Q: What is the target, and where is its site?

A: It is a DUF3168 domain-containing protein from unclassified Acidithiobacillales, possibly just one domain of it. The site is a face of strands and neighbouring loops, mixing hydrophobic and charged side chains.

Q: Here is the target: MTLEEAIRGVLIASGAVGVRIEQRINPVGEAVDRELPAIVYERISGPHDYTSDGDAGHYVVRLQLTCLADNYDDAVGLALMVKTVLTSYVGQVENITIQHIAIDNELDLPIGRADNEQSMAFGRVLDIIVWHT

And the starting 69-residue minibinder: SLSEKEKRRRFIWYNFRLALRVMRVLQQRGASQAAQQRAAEAVQAGFAGQDPDDFTEEDVEELADRLLQ

Computed backbone of the complex, before any changes:
Amino acid sequence: MTLEEAIRGVLIASGAVGVRIEQRINPVGEAVDRELPAIVYERISGPHDYTSDGDAGHYVVRLQLTCLADNYDDAVGLALMVKTVLTSYVGQVENITIQHIAIDNELDLPIGRADNEQSMAFGRVLDIIVWHT
Amino acid sequence: SLSEKEKRRRFIWYNFRLALRVMRVLQQRGASQAAQQRAAEAVQAGFAGQDPDDFTEEDVEELADRLLQ
């Protein structure tokens, strides 16, 4: 099991996030179901984590989670729920022990402006840092 | 043929993916959060609806270079 799959499982199992997105948490390159709201994820800071001691078996990984919705309030609300679930989570998912999750970066992405300058959708982009074993 | 709902979803998805690819390059180069935001918005304004798979990694890096200026 990858860390990404563990994070996906935590979010799906949460009541707050799971109700909104059901199973719609997928890698950024895998857009089989384009229905909204949804979460897409990607590992953005490499398997060469500089803060890992190597001997200690601890890993520090940077993931990007984008909360996509049909409107701004829904994207922001989903992102808030994701942040709350993840930053309060410490636990074990199969072979992965999640020790700490921090939000490192957060920005808005209005998507697909129409001729009347209204966005067609919104993304709230979250960069998280995960400490795990 | 695609329904209007599916055309809208495809358009959203294409814009989103390209913007994230450009933001990723800028982030790796240490660009500020504000610069990343501006670049993502510029991509959507300039390249709306284009299939991200038509852009190579070199194309994306060149685009990121232009948007940093």
């Amino acid at each position: 099991m990858t860390l990404e799959e563990a994070i996906r499982g935590v979010l799906i199992a949460s009541g707050a996030v799971g109700v909104r997105i059901e199973q719609r948490i997928n890698p950024v390159g895998e857009a089989v179901d384009r229905e909204l709201p949804a979460i897409v994820y990607e590992r953005i800071s490499g398997p060469h984590d500089y803060t890992s001691d190597g001997d200690a078996g601890h890993y520090v990984v940077r993931l990007q989670l984008t909360c996509l919705a049909d409107n701004y309030d829904d994207a922001v609300g989903l992102a808030l729920m994701v942040k709350t679930v993840l930053t309060s989570y410490v636990g074990q998912v199969e072979n992965i022990t999640i020790q700490h999750i921090a939000i490192d970066n957060e920005l808005d992405l209005p998507i697909g402006r129409a001729d009347n300058e209204q966005s067609m959708a919104f993304g709230r982009v979250l960069d998280i840092i995960v400490w795990h074993t | 043929s695609l329904s209007e709902k599916e055309k809208r979803r495809r358009f959203i998805w294409y814009n989103f993916r390209l913007a994230l690819r450009v933001m990723r390059v800028l982030q790796q180069r240490g660009a500020s959060q504000a610069a990343q935001q501006r670049a993502a918005e510029a991509v959507q304004a300039g390249f709306a609806g284009q299939d991200p798979d038509d852009f190579t990694e070199e194309d994306v890096e060149e685009l990121a270079d232009r948007l940093l200026q």

How do we judge mutations?

A: Each step is compared with the reference, the best design so far. All structures and binding effects here are computed, not measured.

Q: Assume W13E is introduced in the binder's first helix. Is binding predicted to drop?

A: Yes, it is predicted to drop. W13 rests against target R34, V40 and L68, whereas the mutant has no reliable pose. A small, charged glutamate probably suits that largely hydrophobic patch poorly.

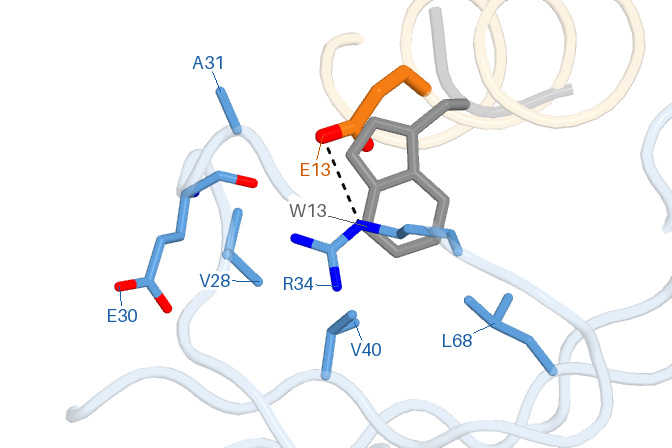
W13E near target R34, V40 and L68, with the old side chain gray, the new orange and the target blue. Only one of the repeated predictions is pictured each time, with dashes for its possible hydrogen bonds; the discussion ignores those that don't recur across predictions.

Q: Do R10N and N15Q, both in helix 1, push affinity up or down?

A: Neither, the prediction suggests. N10 removes a positive charge near target R34 but forms no lasting contact. Position 15 grazes target G112 either way. The reference stays.

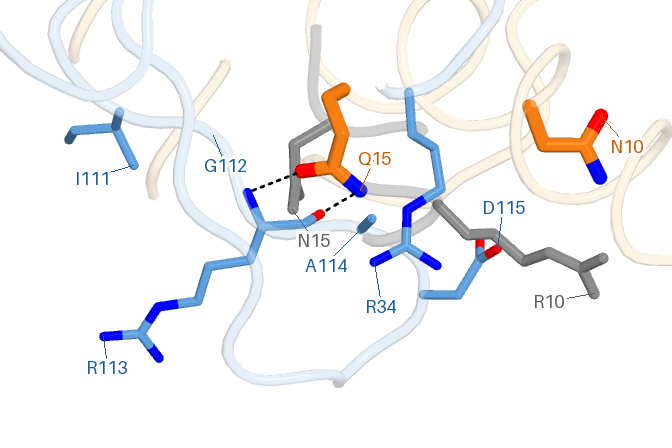
R10N and N15Q near target R34, I111 and G112.

Q: Could M23W with Q44M, one in each helix, cost the binder some grip?

A: Yes, the predicted grip loosens, and the pose becomes uncertain. M23 lies against target L107, and Q44 hydrogen-bonds to the target backbone from P110 to G112. Tryptophan may be too bulky, and methionine cannot replace those bonds; either could be responsible.

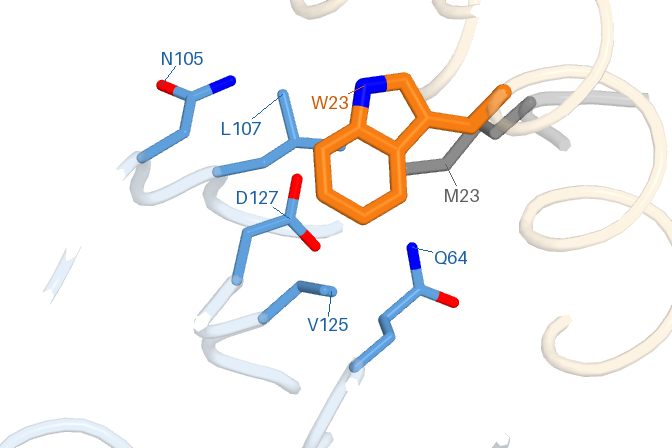
M23W near target L107 and V125.

Q: Summarise the binding consequence of R24F in helix 1.

A: Reduced binding is predicted, with no dependable pose. R24 touches target I44 and forms a salt bridge with target E42, a pairing phenylalanine cannot offer.

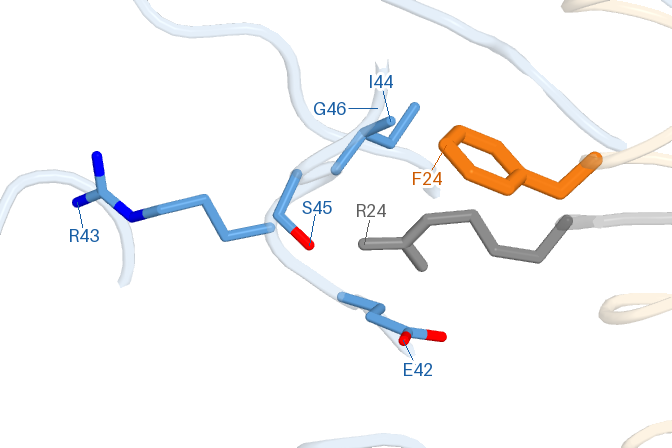
R24F near target E42 and I44.

Q: Assess whether R9Y, early in helix 1, gains or loses affinity.

A: It is predicted to lose affinity, and its placement is unclear. R9 pairs with target E35 and D70, so this acidic neighbourhood probably prefers a positive charge to tyrosine.

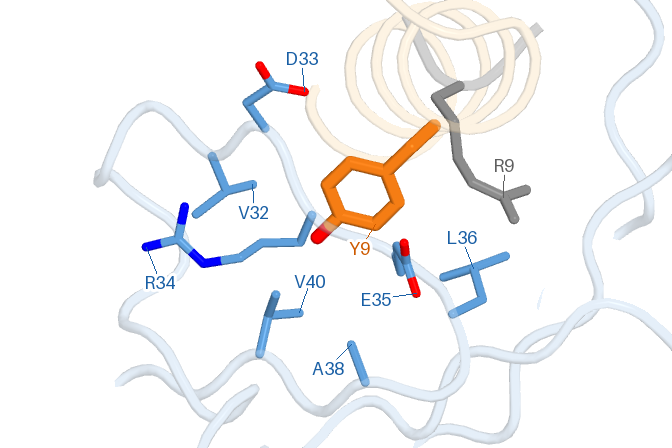
R9Y near target R34, E35 and L36.

Q: Assume A19Q goes into helix 1. Is binding predicted to drop?

A: No, it is predicted to rise, and this becomes the reference. Alanine touches target L109, while the longer glutamine hydrogen-bonds to the backbone of target P110. Its reach and polar tip plausibly help.

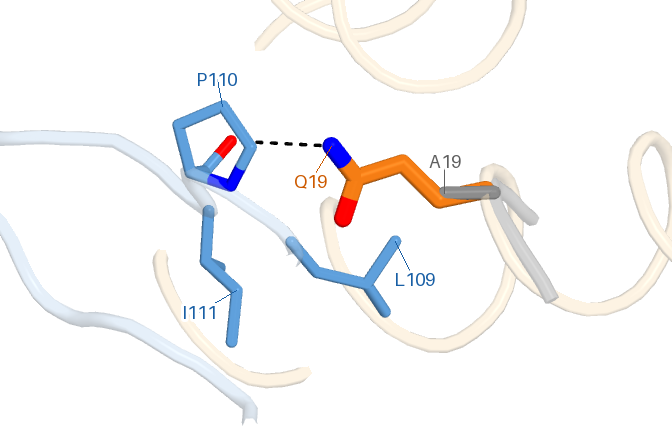
A19Q near target L109 and P110.

Q: Do E6Q and F16V, in helix 1, move affinity up or down?

A: Up, by prediction, and both carry forward. Q6 now grazes target D33. F16 spans target V40, T66, L68, L109 and I111; valine keeps only L68 and I111, while binder L20 gains L109. A smaller side chain may let the helix settle better, but neither mutation is tested alone.

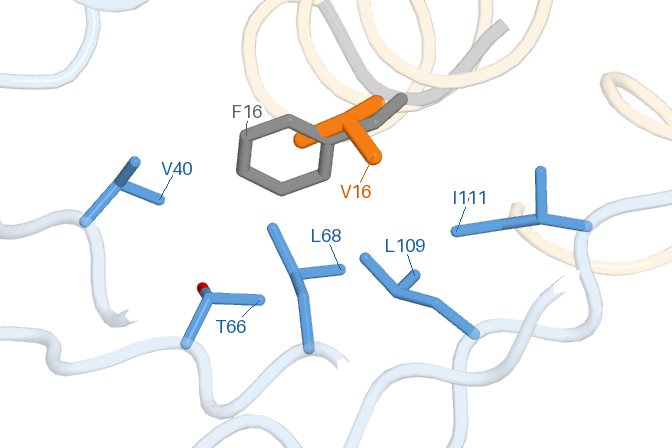
F16V near target T66, L68 and I111.

Q: Could A40G in helix 2 weaken the grip?

A: Yes, the modelled grip loosens. Alanine only brushes target D108 and L109, and glycine loses even that. Glycine's flexibility may also destabilise the helix.

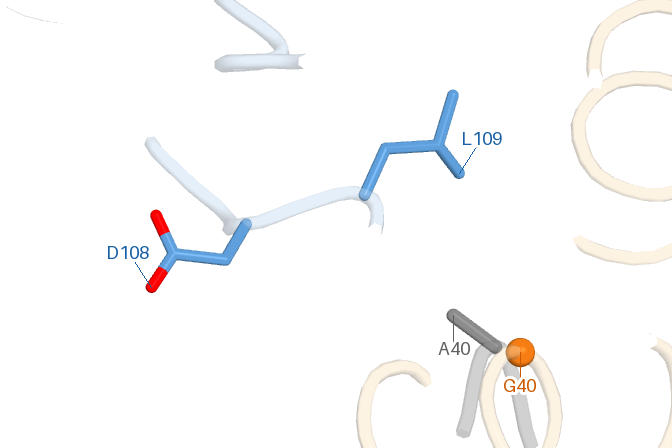
A40G near target D108 and L109.

Q: What does Q33R, in helix 2, mean for binding?

A: Enhanced binding is predicted, making it the new reference. Q33 touches target N105 and L107 and bonds to the E106 backbone; arginine keeps only L107. Binder R8 gains a salt bridge with target E117, but the local contacts do not explain the improvement.

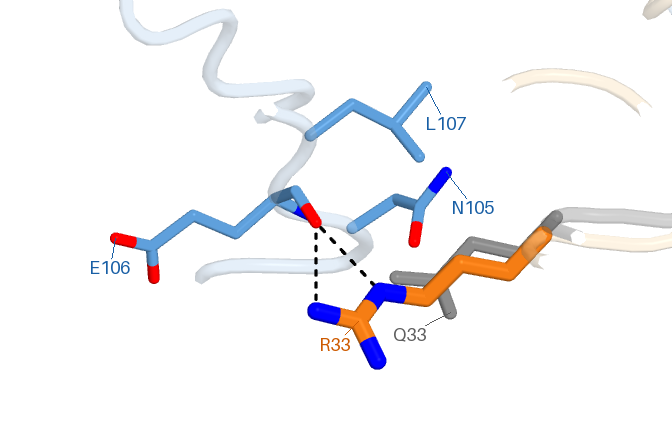
Q33R near target N105, E106 and L107.

Q: Is Q37E, also in helix 2, likely to gain or lose affinity?

A: Neither; predicted affinity holds, and Q37 stays. Glutamate retains the hydrogen bond to target D108's backbone and touches target L107, perhaps offsetting repulsion from D108's like charge.

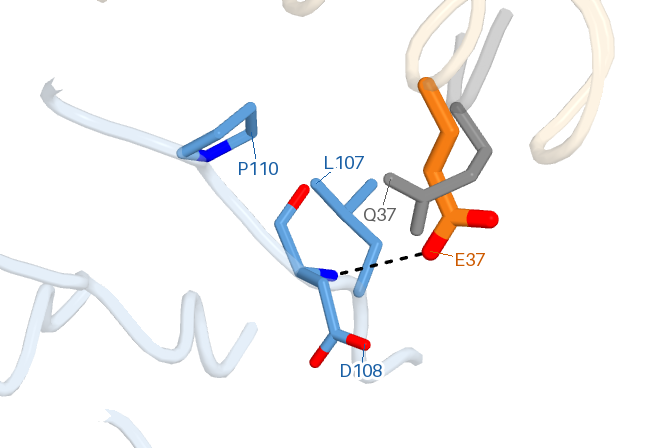
Q37E near target L107 and D108.

Q: Suppose neighbouring Q36N is introduced. Is binding predicted to drop?

A: Yes, a drop is predicted. Glutamine lies against target L107, which asparagine, one carbon shorter, hardly reaches. Length seems to matter here.

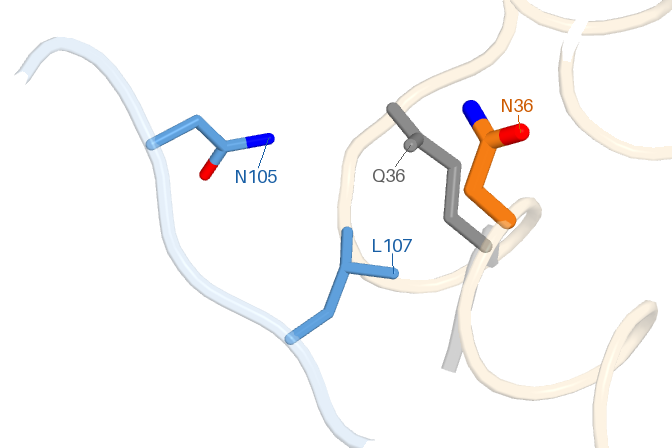
Q36N near target N105 and L107.

Q: Which way do I12T and M23L, in helix 1, push affinity?

A: Sharply down, in the prediction. I12 nestles against target L36, I111 and A121, while the smaller, polar threonine keeps only I111. Leucine preserves methionine's contacts with target L107 and V125, so I12T is the likelier cause, though not isolated.

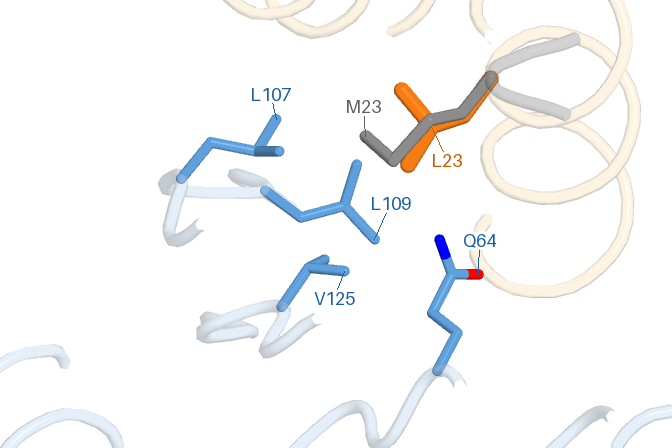
M23L near target L107 and V125.

Q: Could R17I in helix 1, together with Q37E, cost some grip?

A: Yes, the computed grip weakens. Isoleucine makes firmer contact with target V28 than arginine does, but E37 loses the bond to target D108's backbone, and binder N15 and Q44 lose theirs to target I111. Since Q37E alone changes little, R17I or the combination is probably responsible.

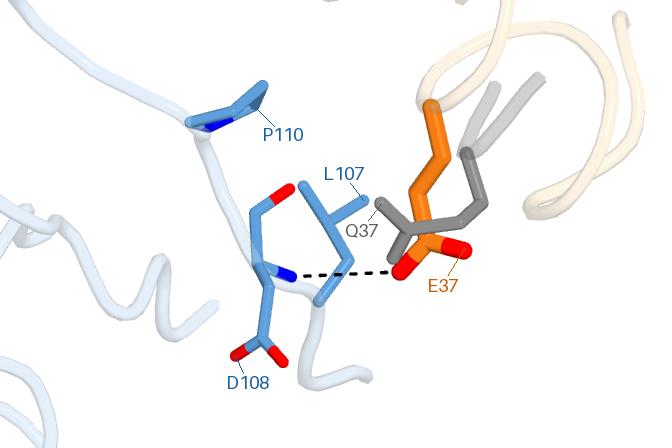
Q37E near target L107 and D108.

Q: Summarise the consequence of M23I.

A: Enhanced binding is predicted, and it becomes the reference. Isoleucine keeps target L107 but gives up V125, while binder Q44 gains bonds to the backbone of target P110 and R113. The compact, branched side chain may seat the helices better.

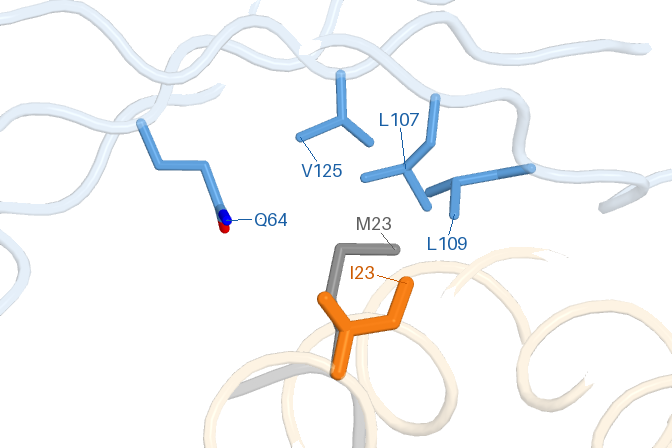
M23I near target L107 and V125.

Q: Assess R24E with E41Q, one in each helix.

A: They are predicted to lose affinity. Position 24 trades its salt bridge with target E42 for like-charge repulsion. Position 41 loses its salt bridge with target R113 and most contact with target P110. Both losses plausibly contribute.

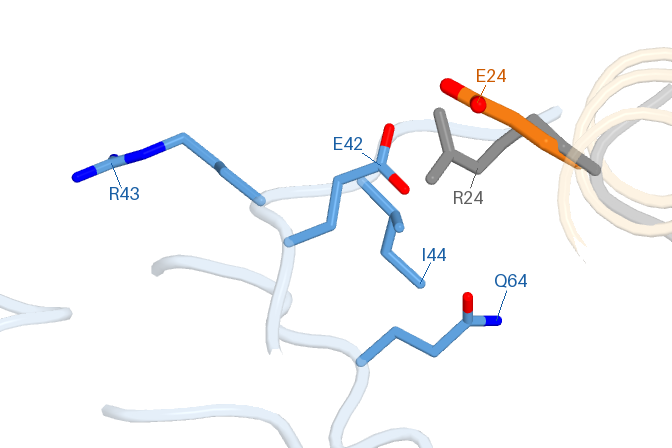
R24E near target E42 and I44.

Q: Assume L20I in helix 1 accompanies R33Q. Is binding predicted to drop?

A: Yes, a steep drop is predicted. L20 touches target T66 and L109; isoleucine keeps only T66. At 33, both residues now bond to target E106's backbone, yet the reversal undoes an earlier gain, so L20I cannot take all the blame.

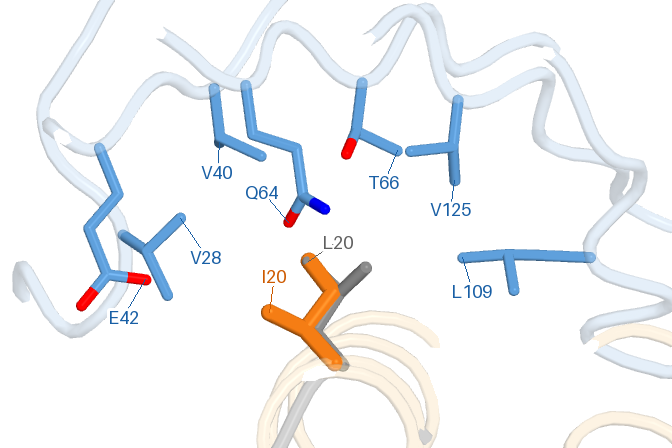
L20I near target T66 and L109.

Q: Does R9K send affinity up or down?

A: Neither, it seems from the prediction, so R9 stays. Lysine preserves the salt bridge with target E35 and the contact with target D33. Set beside R9Y, this suggests that positive charge is what counts.

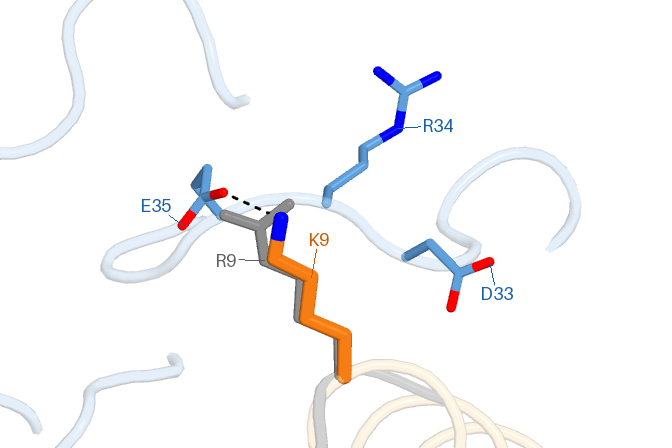
R9K near target D33 and E35.

Q: Could F11W and W13L, in helix 1, loosen the grip?

A: Yes, the predicted grip loosens greatly. W11 keeps phenylalanine's contacts with target G112 and A114 and adds R113. W13 fills a pocket formed by target A31 to R34, L36, A38, V40 and L68, and bonds to R34's backbone; leucine only skims its edge. That emptied pocket is the likelier cause.

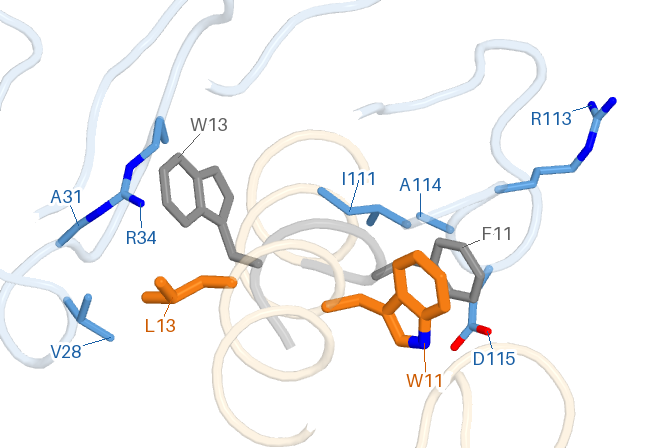
F11W and W13L near target A31, R34, R113 and A114.

Q: What is the binding consequence of W13P?

A: Greatly reduced binding is predicted. Proline holds none of tryptophan's pocket contacts and may also distort the helix.

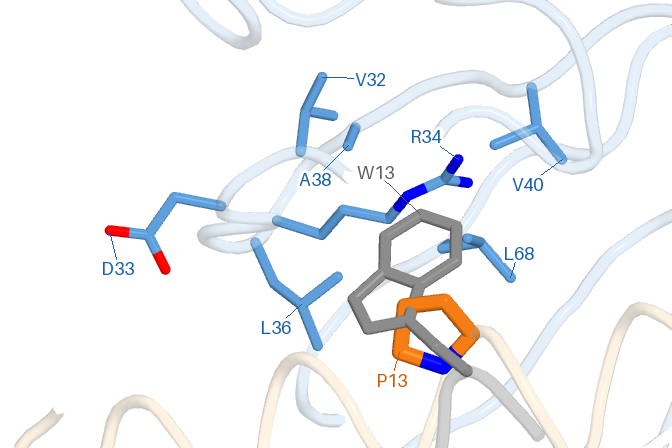
W13P near target R34, L36, V40 and L68.

Q: Which design is best overall?

A: The one carrying E6Q, F16V, A19Q, M23I and Q33R. It is predicted to bind far better than the start, with a confidently modelled interface.

Its sequence: SLSEKQKRRRFIWYNVRLQLRVIRVLQQRGASRAAQQRAAEAVQAGFAGQDPDDFTEEDVEELADRLLQ

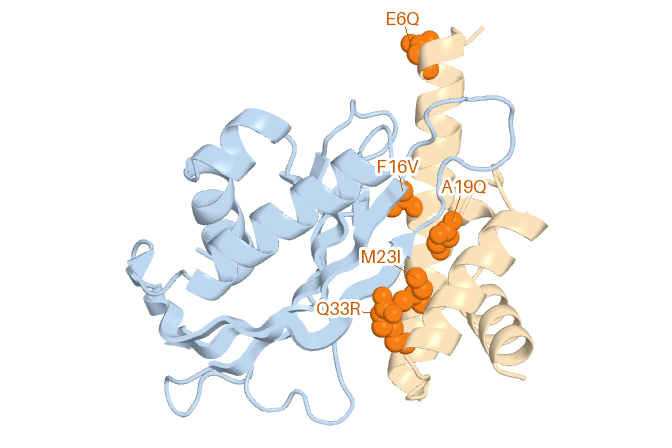
The final complex, with the target pale blue, the binder pale orange and changed side chains as orange spheres.

Q: What does this target want from a binder?

A: The predictions favor a hydrophobic first helix anchored by W13, in the pocket between the target's R34 loop and L68. Beside it, I12 and V16 meet target I111, L20 meets L109, and I23 meets L107. Bigger is not always better: the best design has compact residues at 16 and 23.

Around that core, they favor positive charges at binder 9 and 24, facing target E35 and E42, arginine at 33, and probably E41 opposite target R113. Glutamines suit binder 19 and 36, which reach target L109 and L107, and 37 and 44, which hydrogen-bond to the target backbone.

They disfavor replacing W13, putting aromatics at 9 or 24, shortening Q36 and placing glycine at 40. Threonine at 12, isoleucine at 17 or 20, tryptophan at 23 and glutamate at 24 also look unfavorable, though each appears only alongside another mutation.